User: The target is the ATP-dependent Clp protease adapter protein ClpS from Neisseria meningitidis serogroup B.

Target sequence: MTAQHQSDTLLHRLNTLPPKRYGVFLLNDDYTTMEFVVEILTEIFMLGQEQAVAVMLLVHHEGKGLCGTYTRDIAQTKQQQVMQRAKAEGHPLQCIVEEI

Starting antibody Fv, numbered sequentially along each chain: VH: EVQLVESGGGLVQPGGSLRLSCAASGFTLNGNFMNWVRQAPGKGLEWVGEIINFLGVVTTHYAESVKGRFTISRDDSKNSLYLQMNSLKTEDTAVYYCARFPLGFGRRDRGDDQVDPWGQGTTVTVSS VL: DIVMTQTPLSLSVTPGQPASISCKSSQSLLRSNGKDRLNWVLQKPGQSPQRLIYEASNRDSGVPDRFSGSGSGTDFTLKISRVEAEDVGVYYCMQGRLPYTFGQGTKLEIK

The two are predicted to dock like this:
Amino acid sequence: MTAQHQSDTLLHRLNTLPPKRYGVFLLNDDYTTMEFVVEILTEIFMLGQEQAVAVMLLVHHEGKGLCGTYTRDIAQTKQQQVMQRAKAEGHPLQCIVEEI
Amino acid sequence: EVQLVESGGGLVQPGGSLRLSCAASGFTLNGNFMNWVRQAPGKGLEWVGEIINFLGVVTTHYAESVKGRFTISRDDSKNSLYLQMNSLKTEDTAVYYCARFPLGFGRRDRGDDQVDPWGQGTTVTVSS
Amino acid sequence: DIVMTQTPLSLSVTPGQPASISCKSSQSLLRSNGKDRLNWVLQKPGQSPQRLIYEASNRDSGVPDRFSGSGSGTDFTLKISRVEAEDVGVYYCMQGRLPYTFGQGTKLEIK
Repeated sequence: MTAQHQSDTLLHRLNTLPPKRYGVFLLNDDYTTMEFVVEILTEIFMLGQEQAVAVMLLVHHEGKGLCGTYTRDIAQTKQQQVMQRAKAEGHPLQCIVEEI
Repeated sequence: EVQLVESGGGLVQPGGSLRLSCAASGFTLNGNFMNWVRQAPGKGLEWVGEIINFLGVVTTHYAESVKGRFTISRDDSKNSLYLQMNSLKTEDTAVYYCARFPLGFGRRDRGDDQVDPWGQGTTVTVSS
Repeated sequence: DIVMTQTPLSLSVTPGQPASISCKSSQSLLRSNGKDRLNWVLQKPGQSPQRLIYEASNRDSGVPDRFSGSGSGTDFTLKISRVEAEDVGVYYCMQGRLPYTFGQGTKLEIK
């Protein structure tokens, strides 16, 4: 029983960079209703009601809050949906996209 | 007219407990940021904590000096805000005010929010 | 906690003369939406506090035009263009980032 097994080979894999990520944020204002902001967060960003209220309160307290993280095209689509809904319902709510 | 009226203050020994009430009229507490602020004799204002109840979600925040000892709650059916104070210390001696602090969303939609109300205060004395 | 520092702590003014109160914060109060979370609150003798100015420069309803707020970031000023007898009291700046904190107060008196 003299067999000796040794593996010196290390398989090195090239790390691939993850796709760039973009955050979609709401900005606080004095006129948009809390109800509308929660509606946006649940219907466009698919948040549960408790999480949507928490994000809305974060926007209220900090001035800005992250709604979700996406690839660039999806983030821009989400932003456009928010801006179109806000305009249609007469709210001054602003939504921005930033690279994270 | 929008009003807040505090009650329940009194004399209590260190280590004791006391519950303050704040009755609101002229607006509903739901969807409003309600705060407790205190003022020790001859001293400035000190924020104590905040509560908001919206769509069944209740969120509270407390000053570090009272965290773990004080609890803010509300009863929307009575349109009332409460401050439960436990493990009281002599440095908790103050006039306690309740106040509405609307900062942001929906601030201008309330119809009667020209002046954010503060109550008249209720006095708590913690002394041996 | 954000520390709010007011100067002066006491101010004695002849009626009709201007008054100026400075408030400095240990951190920026400017939010990502471009608004400062800074309020000015007055407590008249024997009364509860009342807010005068919100978001650094906006007067609350019913507040006389002689009151004005200015500044941004960490440096803020409350000015009274002509002090009247009814302006007597203690003025506090308050920052609106949790946990909320107040300045020490500035007592305004009439000479």

Reply: Every structure and binding outcome here comes from prediction, not measurement.

User: What happens with G to H at heavy position 31 and L to I at heavy position 103?

Reply: Predicted affinity is about the same, so the starting design remains the template. Heavy G31 only grazes target M34, whereas histidine reaches a hydrogen bond with target E35. Heavy I103 adds a backbone hydrogen bond to target H60. Losses elsewhere, including light N33's bond to target N28, may offset these gains.

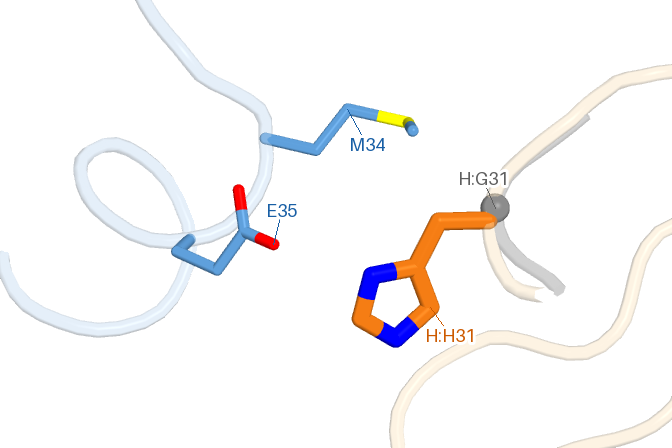
G to H at heavy position 31, with the old residue gray, the new one orange and target M34 and E35 blue. Each close-up shows one of several predicted models, with close polar atoms joined by dashes; the text counts only contacts that most of the models share.

User: What about G to N at heavy position 104 with E to Y at light position 55?

Reply: Affinity is expected to hold steady, and the template stays. Light E55 sits near the like-charged target D30, while tyrosine rests against that aspartate and hydrogen bonds to it. However, heavy N104 makes no lasting contact and heavy F105 loses its backbone bond to target D29, possibly cancelling the relief.

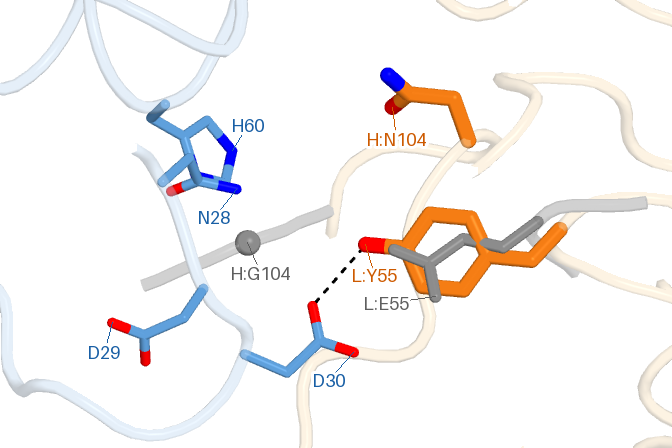
E to Y at light position 55 and G to N at heavy position 104, with target N28, D29, D30 and H60.

User: And E to Q at heavy position 50?

Reply: Predicted affinity is slightly higher, and this mutant becomes the template. The glutamate's hydrogen bond to target H61 gives way to a faint contact, which does not explain the gain. The benefit may be indirect, as heavy F105 now meets target T33 and H60, and heavy G106 bonds to the backbone of target D30.

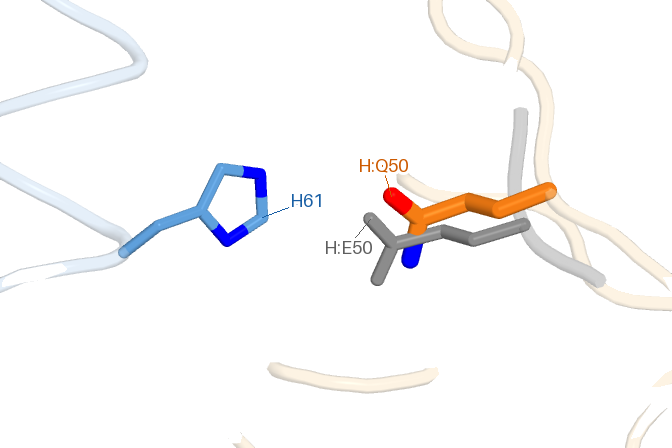
E to Q at heavy position 50, beside target H61.

User: How does Q to E at heavy position 50 fare alongside G to S at heavy position 104?

Reply: It leaves predicted affinity level, so the template keeps heavy Q50. The bond to target H61 returns, and serine, which offers a hydroxyl that glycine lacks, hydrogen bonds to target N28 and H60. A small benefit from serine could be balancing the reversal.

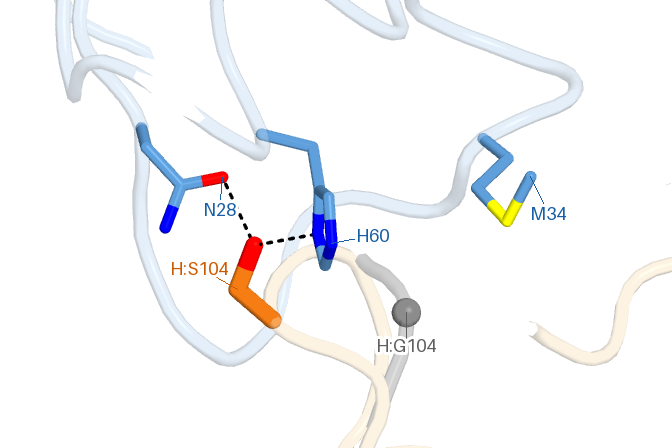
G to S at heavy position 104, with target N28, M34 and H60.

User: What does L to I at heavy position 103 do alone?

Reply: Computed affinity hardly moves, and leucine stays. Isoleucine loses the backbone hydrogen bond to target H60, while heavy R108 and D109 pick up contacts with target Y31, perhaps an even trade.

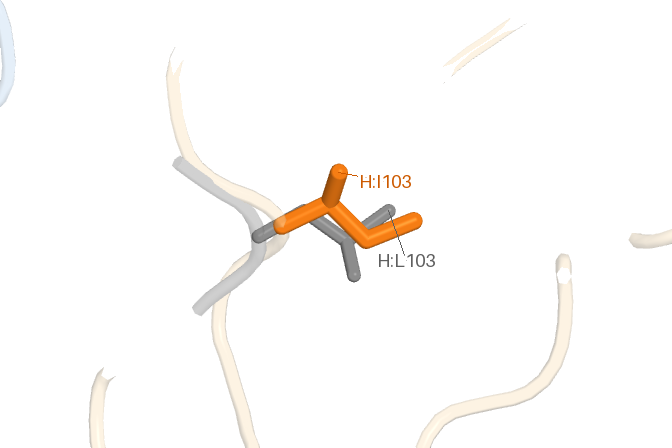
L to I at heavy position 103.

User: What about R to N at light position 37?

Reply: This is expected to reduce affinity, so arginine stays. Light R37 hydrogen bonds to the backbone of target H60 and lies against target H61. Asparagine only brushes that second histidine and is probably too short to span the gap.

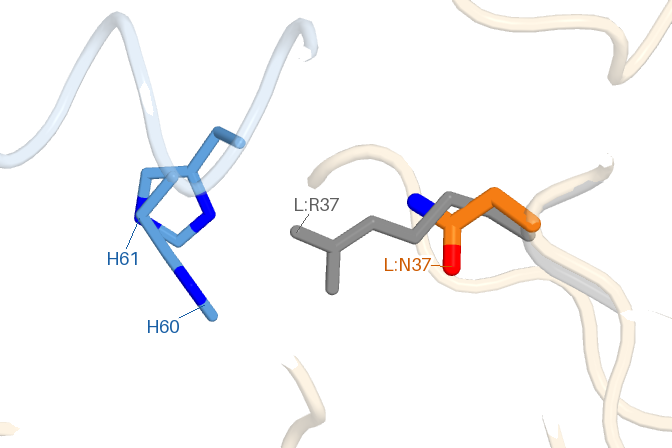
R to N at light position 37, with target H60 and H61.

User: And S to W at light position 32?

Reply: Predicted affinity is lower, and the change is dropped. Serine makes a backbone bond with target E62 and touches target K64, whereas tryptophan engages target L27 and G63. Light R37 gains a salt bridge to target E62 but loses its bond to target H60, suggesting that the bulky ring displaces the loop.

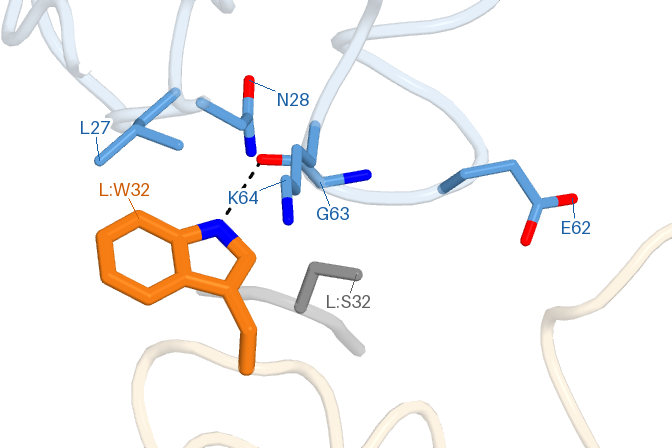
S to W at light position 32, with target L27, E62, G63 and K64.

User: What comes of G to H at heavy position 31, G to S at heavy position 104 and G to I at light position 96?

Reply: Together they lower predicted affinity, so the template stands. Heavy H31 and S104 only skim the target, and heavy F105 loses contact with target T33 and M56. Light position 96 has no stable target contact either way. Isoleucine there might disturb neighbouring loops, but this mutant does not isolate it.

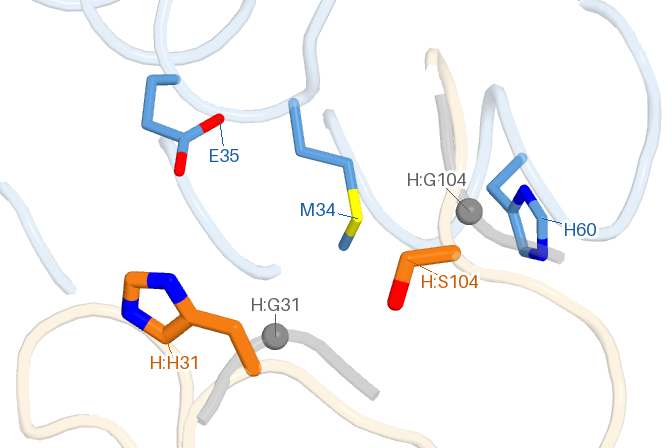
G to S at heavy position 104 and G to H at heavy position 31, with target M34, E35 and H60.

User: How about V to M at heavy position 57, R to Y at heavy position 108 and N to S at light position 33?

Reply: Predicted affinity is far lower, and none is kept. Methionine adds contact with target Q49 and tyrosine with target Y31, but heavy R108's salt bridge to target D30 disappears. So do the hydrogen bonds from light N33 to target N28 and heavy L55 to target Q49. These polar losses plausibly outweigh the added packing, though no single change can be blamed.

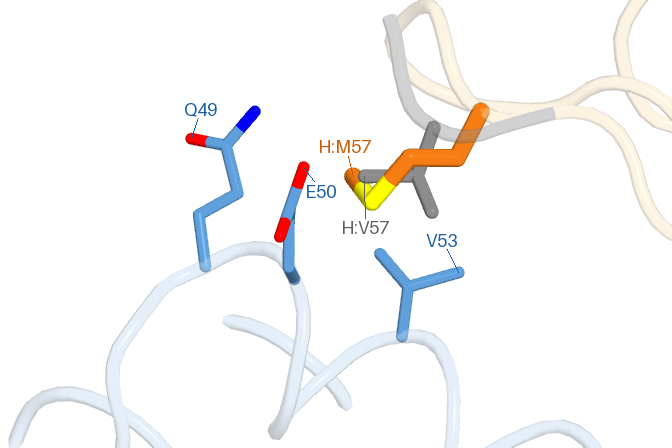
V to M at heavy position 57, with target Q49, E50 and V53.

User: What about L to I at heavy position 103 with L to P at light position 98?

Reply: No real shift in affinity is predicted, and the template is unchanged. Both replacements preserve existing contacts: isoleucine keeps the backbone bond to target H60, and proline's nonpolar ring sits against target H61 as leucine does.

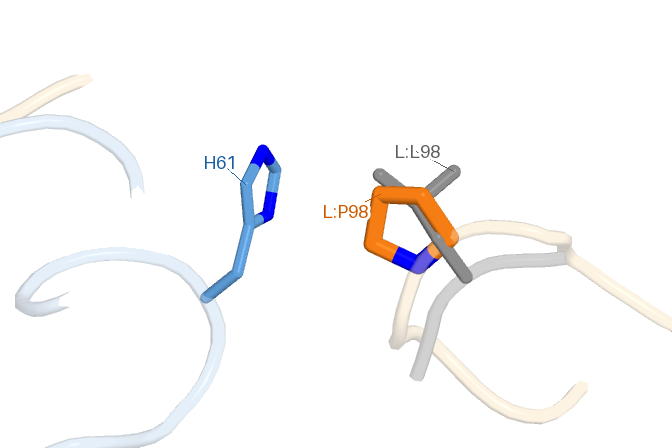
L to P at light position 98, beside target H61.

User: And N to D at light position 33 with R to V at light position 97?

Reply: The pair is expected to enhance affinity, and both enter the template. Light N33 bonds to the backbone of target N28; aspartate instead bonds to its side chain and nestles against it, while still touching target G63. A carboxylate is a good acceptor for that amide. Valine gives up only a marginal contact with target E62. The contacts point toward aspartate, but neither change is tested alone.

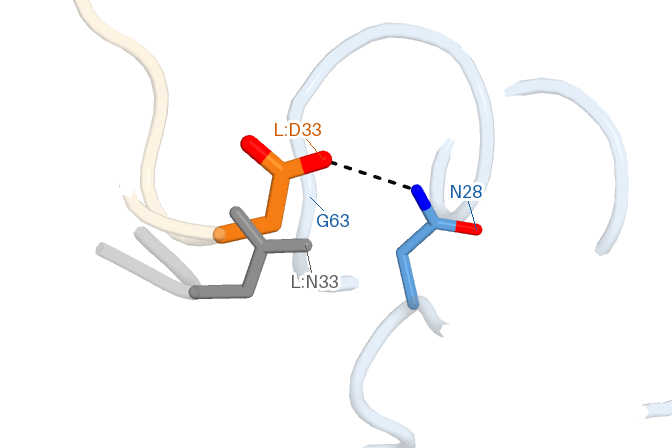
N to D at light position 33, with target N28 and G63.

User: What happens in the heavy chain with G to H at position 31, G to S at position 104 and F to M at position 105?

Reply: Predicted affinity is higher, making this mutant the template. Heavy F105 touches target M34, M56 and H60; methionine keeps those and adds target T33, V37 and V59, perhaps because it flexes to fit this largely nonpolar pocket. Where the glycines make only passing contact, heavy H31 hydrogen bonds to target E35, and heavy S104 to target N28 and H60. The gain belongs to the combination.

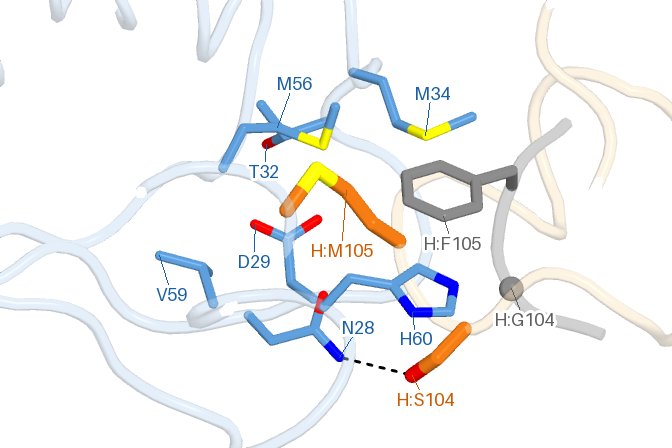
F to M at heavy position 105 and G to S at heavy position 104, with the old binder overlaid on the new pose near target N28, M34, M56, V59 and H60.

User: What about M to W at heavy position 105 and S to G at light position 32?

Reply: This mutant has lower predicted affinity and is set aside. Tryptophan makes extensive contacts, including hydrogen bonds to target N28 and D29, but heavy S104 loses its bonds to target N28 and H60. Light G32 keeps the backbone bond to target E62 while losing contact with target G63 and K64. Crowding by the large ring is one possible cause.

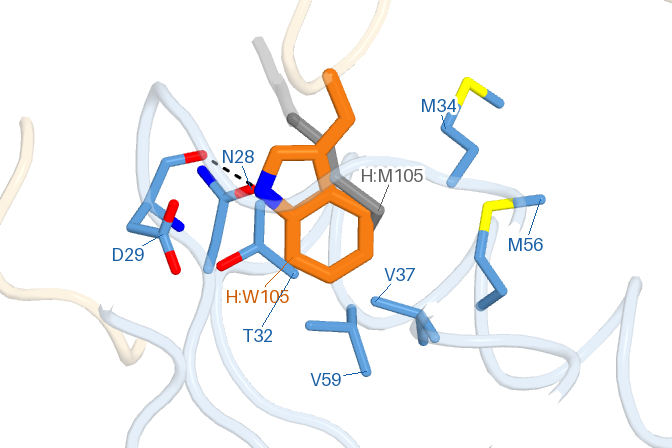
M to W at heavy position 105, with target N28, D29, M34, V37, M56 and V59.

User: And M to G at heavy position 105, R to D at heavy position 110 and S to G at light position 32?

Reply: Predicted affinity is roughly unchanged, so the template stays. Heavy G105 gives up methionine's packing, heavy D110 loses a faint contact with target M34, and light G32 keeps only its backbone bond. Heavy S104 again loses its hydrogen bonds. The contacts do not explain why this is tolerated, but it hints that the previous mutant suffers more from tryptophan's bulk than from those shared losses.

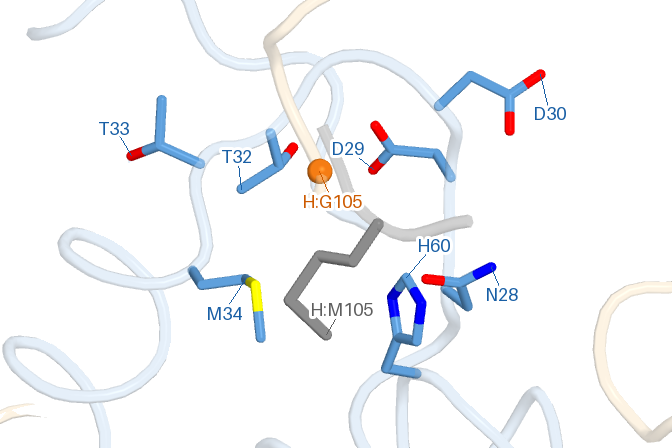
M to G at heavy position 105, with target D30, T32, T33, M34 and H60.

User: Which design is best overall, and what does this target want?

Reply: The current template is best, with predicted affinity far higher than the start. It carries heavy H31, Q50, S104 and M105, plus light D33 and V97.

Final sequence: VH: EVQLVESGGGLVQPGGSLRLSCAASGFTLNHNFMNWVRQAPGKGLEWVGQIINFLGVVTTHYAESVKGRFTISRDDSKNSLYLQMNSLKTEDTAVYYCARFPLSMGRRDRGDDQVDPWGQGTTVTVSS VL: DIVMTQTPLSLSVTPGQPASISCKSSQSLLRSDGKDRLNWVLQKPGQSPQRLIYEASNRDSGVPDRFSGSGSGTDFTLKISRVEAEDVGVYYCMQGVLPYTFGQGTKLEIK

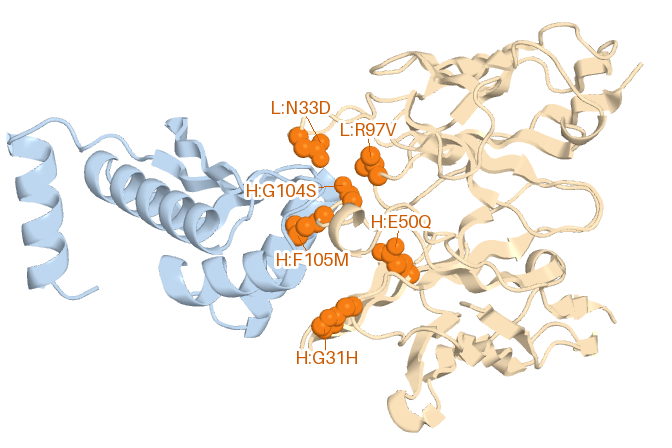
The final complex, with the target pale blue, the binder pale orange and side chains that differ from the start as orange spheres.

The predictions favor designs with aromatic and aliphatic side chains over the target's helices. Heavy F33, I52, F54, L55 and V57 cover target M34, V38, V53, M56 and L57, though most are never varied. Flexible heavy M105 suits the pocket when combined with the hydrogen-bonding heavy S104 and H31, yet filling that pocket does not appear essential.

Around this core, they favor polar partners: the backbone of heavy G106 to R108 along target D29, D30 and T32, positive heavy R108 at target D30, a long donor at light position 37 for target H60, and light D33, introduced with light V97, at target N28. Neutral glutamine is slightly preferred at heavy position 50.

They disfavor tryptophan at light position 32 and shortening light R37 to asparagine. Heavy W105, light I96 and the combination of heavy M57, heavy Y108 and light S33 also warrant caution, although each appears only in a mutant with several changes.